The target is a bacterial TipAS antibiotic-recognition domain-containing protein, represented by a sequence that may cover just one domain: MNEEILNKGYSASLEFGENFHKPIIDIVAELYPYIPDDEKNSIADYIGQTRDAIENFFYDKYDYKNEKANKELQHQGKQWIEKKYCWMNSENINRAAVQGMYYAWHS

The starting design is a 90-residue helical minibinder: MSRKEKAQRKTVFQGVQRLRAAFEKAAGRVMQLPGGKREKLEQLAAAREEAVKKLAEKASKASEDEDELDAIEDEAVEELEEKLDEIVNQ

In silico complex, binder last:
């Protein structure tokens, strides 16, 4: 899978506003209209799975009763993301961790 | 946060992810259709938004009973899946 496609699609899947409710397949199709449809679906599915997995990582580890652990969690989460998703650029790793902490705190 | 609130929030977190997954699957089907994509995608998004609101409302009124919360989550997903299928096939 092309790393540029994954990073642009993942980044767009995290945006608020007009893209907030936009399906990932629509984002992939706009960015790369000429790749085969089965490839577009594969990429969109993988990006969605990645977003879910990262959200789950932070939700499962967040402990609102332990501020010290939570301060370390964002850093530890970035390291985990970097190891598991070697294609993900640093900007997306940072955004993924910030958003993951936010949803874990607000859920 | 009370035990009840934690259980309700967990159900909403899990349910929102499942509703989002159902939405994404339906969107993939719409993108393969010969026409009417934009209108159908908008209808899918509206159905998902309503399902999320309904899930949150039902969970907020539920007890901390795991079976009750699981049923709320499962029913929310099933109801949305039916609605999404109707939109795709119209």
């Amino acid at each position: 899978m092309n790393e540029e496609i994954l990073n642009k699609g993942y980044s767009a899947s995290l945006e608020f506003g007009e893209n907030f409710h936009k399906p990932i397949i629509d984002i992939v199709a706009e960015l790369y209209p000429y790749i085969p449809d089965d490839e577009k679906n594969s990429i969109a599915d993988y990006i969605g799975q990645t977003r879910d997995a990262i959200e789950n990582f932070f939700y499962d580890k967040y402990d609102y009763k332990n501020e010290k652990a939570n301060k370390e969690l964002q850093h530890q989460g970035k390291q985990w993301i970097e190891k598991k998703y070697c294609w993900m650029n640093s900007e997306n790793i940072n955004r993924a961790a910030v958003q993951g902490m936010y949803y874990a705190w607000h859920s | 946060m009370s035990r009840k609130e934690k259980a309700q929030r967990k159900t909403v977190f899990q349910g929102v992810q499942r509703l989002r997954a159902a939405f994404e699957k339906a969107a993939g089907r719409v993108m393969q259709l010969p026409g009417g994509k934009r209108e159908k995608l908008e209808q899918l998004a509206a159905a998902r938004e309503e399902a999320v609101k309904k899930l949150a409302e039902k969970a907020s009124k539920a007890s901390e009973d795991e079976d009750e919360l699981d049923a709320i989550e499962d029913e929310a997903v099933e109801e949305l899946e039916e609605k999404l299928d109707e939109i795709v096939n119209q």

The site has a polar centre between two more hydrophobic patches, and the binder lays its first helix across all three. At the centre, a target helix presents Arg51, Asp52, Glu55 and Asn56 to the binder's Gln17, Arg20 and Glu24. On one side, the target's Pro23 and Ile25 meet the binder's Phe23, Ala27 and Met31. On the other, the target's Tyr59 and its loop residues Tyr64 and Ser107 receive the binder's Met1, Arg9 and Phe13.

Every structure and effect reported here is a computed prediction rather than a measurement. Each variant is made from, and compared with, the best design so far, called the reference.

A21R, in the binder's first helix, is predicted to boost binding. Alanine makes no lasting contact with the target, whereas the long, cationic arginine forms a salt bridge with the target's Asp52. Elsewhere, the binder's Arg48 gains a salt bridge to target Glu15, and its Gln17 loses a hydrogen bond to the Asp52 backbone. Better charge pairing with the acidic centre is the likely benefit. This variant becomes the reference.

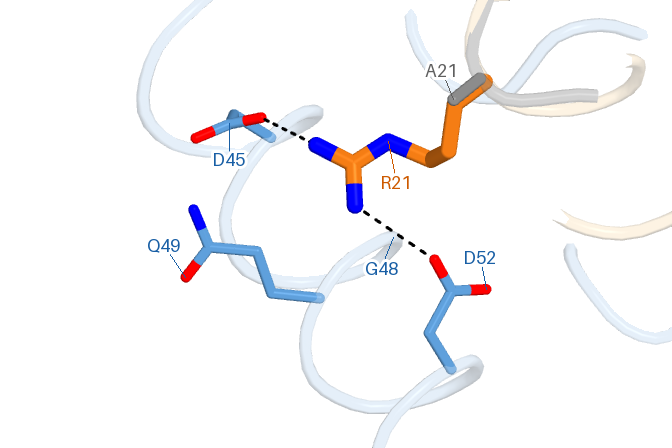
A21R is shown near target residues Asp45, Gly48, Gln49 and Asp52, with the old side chain in gray, the new one in orange and the target's residues in blue. Only one of the repeated predictions is pictured each time, with dashes for its possible hydrogen bonds; only those that persist from model to model count as bonds in the text.

E24Q, one turn further along, is expected to reduce affinity sharply. Glutamine still rests against the target's Pro23 and Ile24 and keeps the hydrogen bond to the Ile24 backbone, but a neutral amide cannot replace glutamate's salt bridge with target Arg51. Several contacts elsewhere also shift. Because the two side chains are so alike in shape, the missing charge is the most plausible cause.

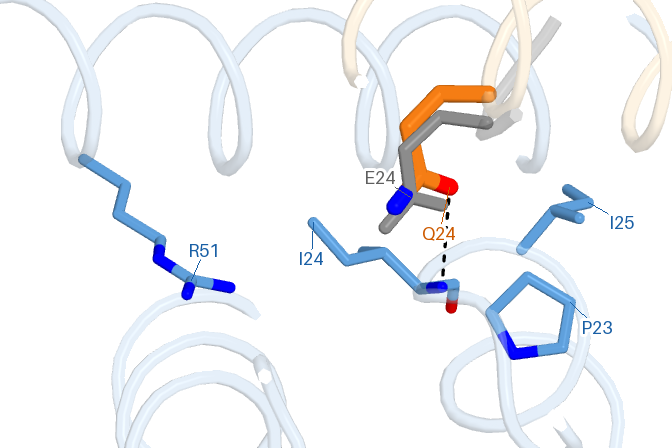
E24Q is shown with the target's Pro23, Ile24, Ile25 and Arg51.

The R20K variant underperforms badly in silico. In the reference, the binder's Arg20 lies against the target's Arg51, despite their like charges, and forms salt bridges with target Asp52 and Glu55. With lysine, the binder cannot be placed reliably, so its new contacts are unknown. Positive charge alone appears insufficient here: arginine's flat, broad guanidinium group can span neighbouring carboxylates and stack on another arginine in a way that lysine's amine cannot readily imitate.

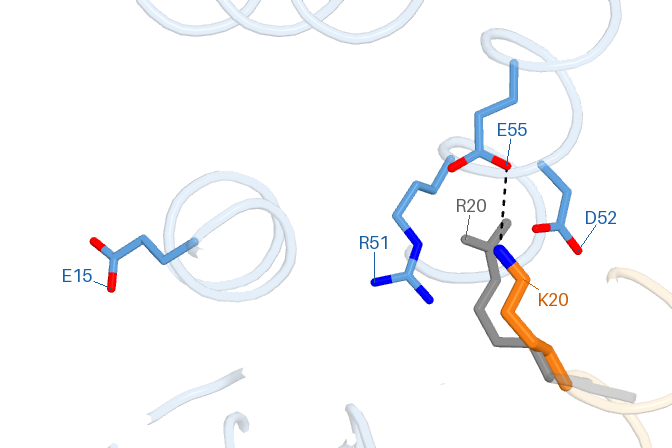
R20K appears among target residues Glu15, Arg51, Asp52 and Glu55.

G36N, in a loop of the binder, leaves predicted binding essentially unchanged. Neither glycine nor asparagine makes a persistent contact with the target, which fits a position outside the interface. The mutation is not carried forward.

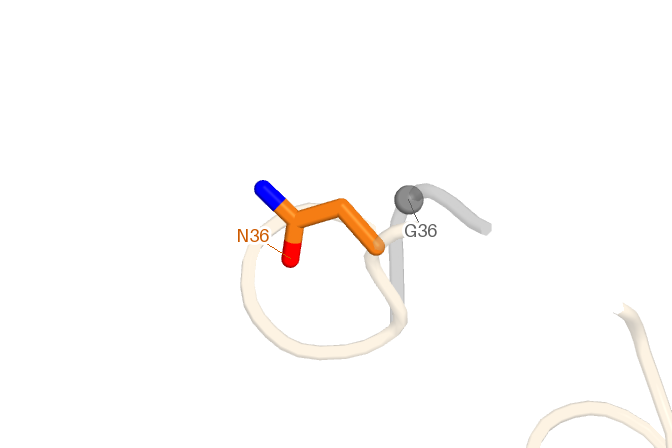
G36N is shown with no target residue close enough to be drawn.

The double mutation A27G/M31R, late in the first helix, is predicted to destabilize the complex. The binder's Ala27 sits against target Pro23, while glycine only grazes Pro23 and Ile25. Replacing the binder's Met31 removes a hydrophobic contact with Ile25 and brings a positive charge close to the target's Lys40. New contacts from binder Phe23 to target Lys22 and from binder Leu41 to Pro23 apparently fail to compensate. Lost packing and charge repulsion could both contribute, and this variant does not separate the two mutations.

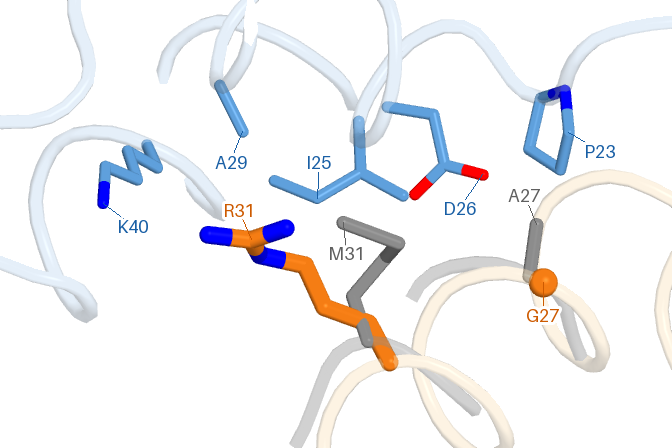
A27G/M31R is shown beside the target's Pro23, Ile25, Asp26, Ala29 and Lys40.

With E24V, binding is predicted to diminish greatly, and no dependable arrangement of the complex emerges. Valine's short, nonpolar side chain can supply neither the salt bridge to target Arg51 nor the hydrogen bond to the backbone of target Ile24. Together with E24Q, this suggests that the position depends on its carboxylate.

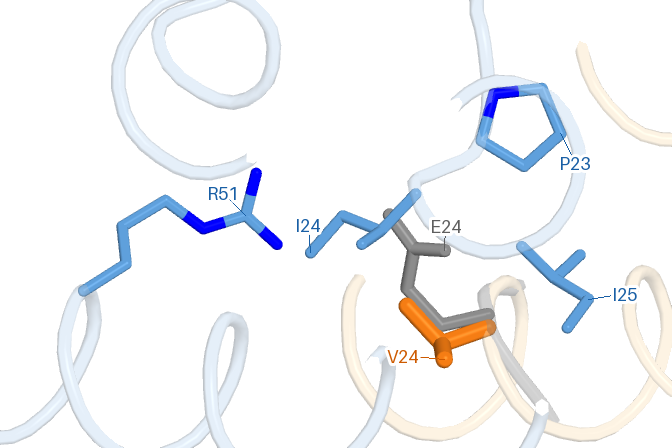
E24V is laid onto the reference pose, with target residues Pro23, Ile24, Ile25 and Arg51.

R9Q, near the beginning of the first helix, is expected to reduce affinity. The binder's Arg9 lies against the target's Ser107 and donates a hydrogen bond to its backbone. Glutamine stays in contact but loses that bond, perhaps because it is shorter and uncharged. The distant salt bridge between binder Arg48 and target Glu15 also disappears.

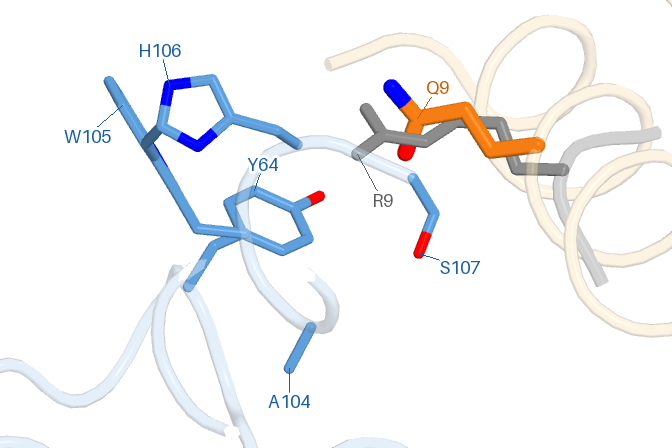
R9Q is shown with the target's Tyr64, Ala104, Trp105, His106 and Ser107.

R9L, at the same position, underperforms the reference in silico by a wide margin. Leucine likewise touches target Ser107 without hydrogen bonding to it, and the binder's Arg48 again loses its salt bridge. In addition, the binder's Met1 parts from target Tyr64. The order of arginine, then glutamine, then leucine suggests that this edge of the site prefers a long, polar side chain, ideally a cationic one.

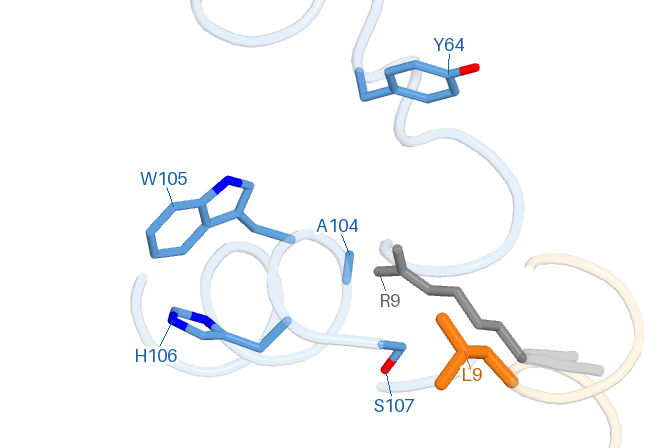
R9L appears alongside target residues Tyr64, Ala104, Trp105, His106 and Ser107.

F23L/M31V is predicted to destabilize the complex severely. Valine preserves the contact that the binder's Met31 makes with target Ile25, but leucine loses the one between the binder's Phe23 and target Pro23. The adjacent binder residue Glu24 also gives up its contact with Pro23 and its hydrogen bond to the target's Ile24 backbone. Aromatic rings pair well with proline, so the contacts point toward position 23, although valine's poor helix propensity may contribute too.

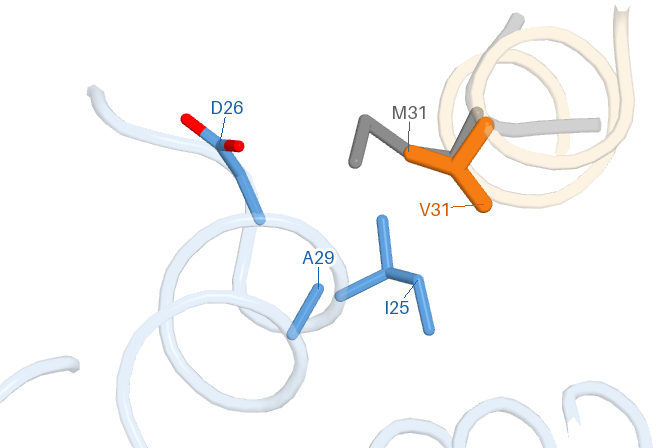
M31V is shown with the target's Ile25, Asp26 and Ala29.

G28R, also in the first helix, is expected to enhance affinity. Glycine makes only glancing contact with the target's Ile25 and Asn41. Arginine lies against both and forms a salt bridge with target Asp45, while the binder's Gln17 regains its hydrogen bond to the backbone of target Asp52. Both parts of the arginine seem useful, the aliphatic stem covering nonpolar surface and the charged tip reaching a carboxylate. The reference now carries A21R/G28R.

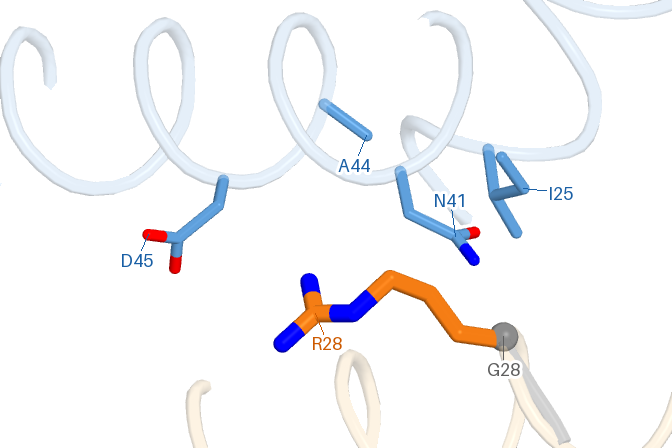
G28R is shown near target residues Ile25, Asn41, Ala44 and Asp45.

A steep reduction in affinity is expected for Q17R/F23I. In the reference, the binder's Gln17 hydrogen bonds to the target's Glu55, Asn56 and Asp52 backbone, and its Phe23 covers target Pro23. The variant's position on the target is too uncertain for contacts to be assigned. Arginine may fit poorly into the amide's hydrogen-bond network, and isoleucine lacks an aromatic face, but either mutation or both could be responsible.

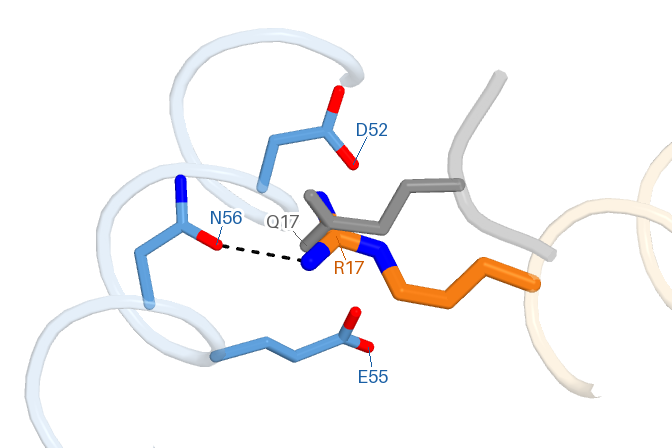
Q17R appears with the target's Asp52, Glu55 and Asn56.

M1R/F13L is predicted to diminish binding substantially. At the binder's N terminus, arginine keeps the contact with target Tyr64 and adds a hydrogen bond through its own backbone. At binder position 13, phenylalanine touches the target's Glu55, Asn56, Tyr59 and Ser107, whereas leucine reaches only Tyr59. The binder's Glu24 loses its salt bridge to target Arg51, and its Arg48 trades the bridge to target Glu15 for a hydrogen bond to target His21. Loss of the broad ring is a reasonable explanation, though neither mutation is tested alone.

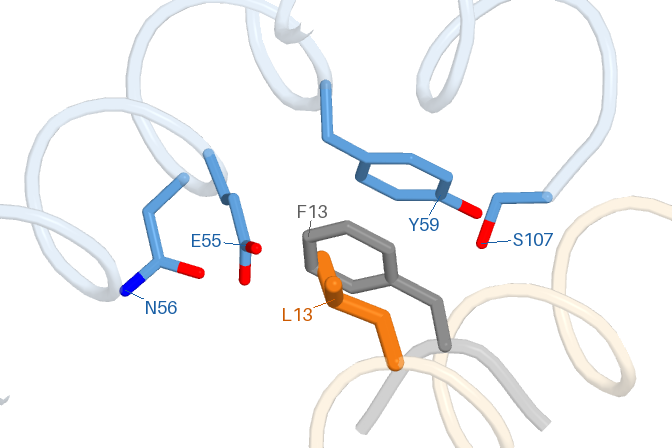
F13L is shown among target residues Glu55, Asn56, Tyr59 and Ser107.

In silico, R9S/R20E underperforms heavily and yields no trustworthy bound structure. Serine is probably too short for the hydrogen bonds that the binder's Arg9 makes in this reference, to target Tyr64 and the backbone of target Ser107. Glutamate at position 20 would face the target's Asp52 and Glu55, turning attraction into repulsion. Both positions are sensitive to single mutations, so both may share in the loss.

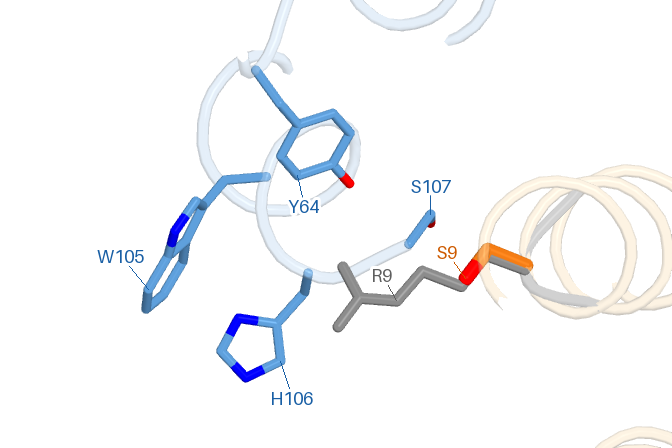
R9S is laid onto the reference pose, with the target's Tyr64, Trp105, His106 and Ser107.

F23K is predicted to destabilize the complex strongly. Lysine abandons the contact with target Pro23 and merely brushes target His21, and the salt bridge between binder Glu24 and target Arg51 is lost. This single mutation isolates a position previously changed only in pairs. It suggests that the binder's Phe23 both covers the proline and helps to hold its neighbour in register.

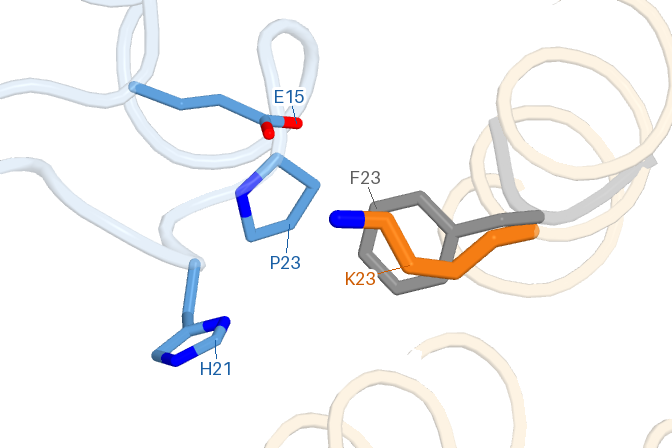
F23K is shown with target residues Glu15, His21 and Pro23.

E49M, in the binder's second helix, performs about as well as the reference in silico. Glutamate and methionine both lean on the target's His21, so this contact seems indifferent to the loss of charge. The reference keeps its glutamate.

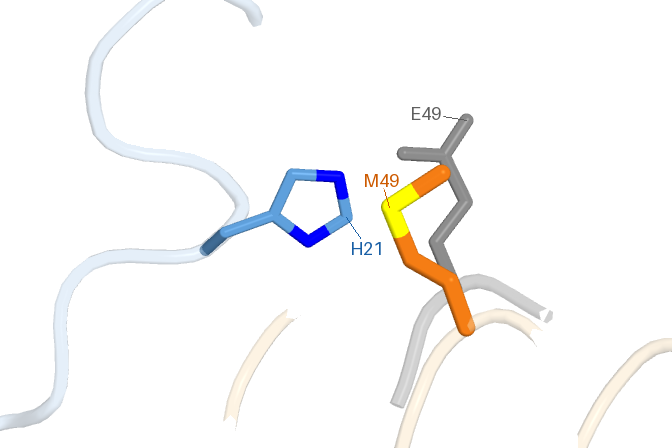
E49M appears beside the target's His21.

F13Y/A27G is predicted to stabilize the complex. Tyrosine keeps an aromatic ring against target Tyr59 and, with its added hydroxyl, makes hydrogen bonds to the backbone of target Glu55 and Asn56 and to the Asn56 side chain. Glycine at position 27 again only skims the target's Pro23 and Ile25, and the binder's Phe23 again gains contact with target Lys22. The binder's Arg9 and Gln17 lose their hydrogen bonds to the target backbone, and its Lys10 leaves Tyr59. The tyrosine's new bonds are an attractive explanation, but neither mutation is isolated, and both are carried forward.

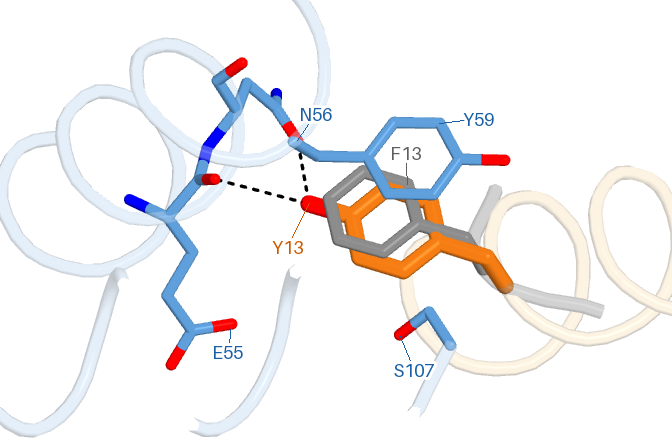
F13Y is shown with the target's Glu55, Asn56, Tyr59 and Ser107.

The best design overall is F13Y/A21R/A27G/G28R, which far outperforms the starting design in silico and has a confidently predicted interface. Its sequence is: MSRKEKAQRKTVYQGVQRLRRAFEKAGRRVMQLPGGKREKLEQLAAAREEAVKKLAEKASKASEDEDELDAIEDEAVEELEEKLDEIVNQ

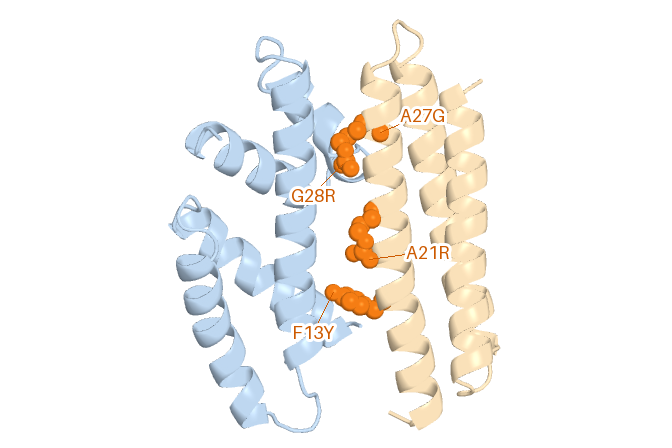
The whole final complex is shown with the target in pale blue, the binder in pale orange and the side chains that differ from the start (F13Y/A21R/A27G/G28R) as orange spheres.

For this target, the predictions favor a long helix that matches the charges at the centre of the site and places an aromatic ring on either side. Binder position 20 calls for arginine to span the target's Asp52 and Glu55, and position 24 for glutamate to engage the target's Arg51 and Ile24 backbone. Arginines at 21 and 28 improve predicted binding, apparently by reaching target Asp52 and Asp45. On the flanks, the preferred residues are phenylalanine at 23, against target Pro23, and an aromatic residue at 13, against target Tyr59, where tyrosine can also form hydrogen bonds. Arginine is the best residue tried at 9, next to target Ser107. A hydrogen-bonding glutamine at 17, a small residue at 27 and methionine at 31 fit the best design, although the evidence for them comes only from paired mutations.

The predictions disfavor removing the negative charge at 24, replacing either aromatic ring with a nonaromatic side chain, and shortening the side chain at 9. Even lysine is a poor substitute for arginine at 20, and a positive charge at 31, near the target's Lys40, is probably best avoided. Binder positions 36 and 49 tolerate the substitutions tried, with no predicted gain.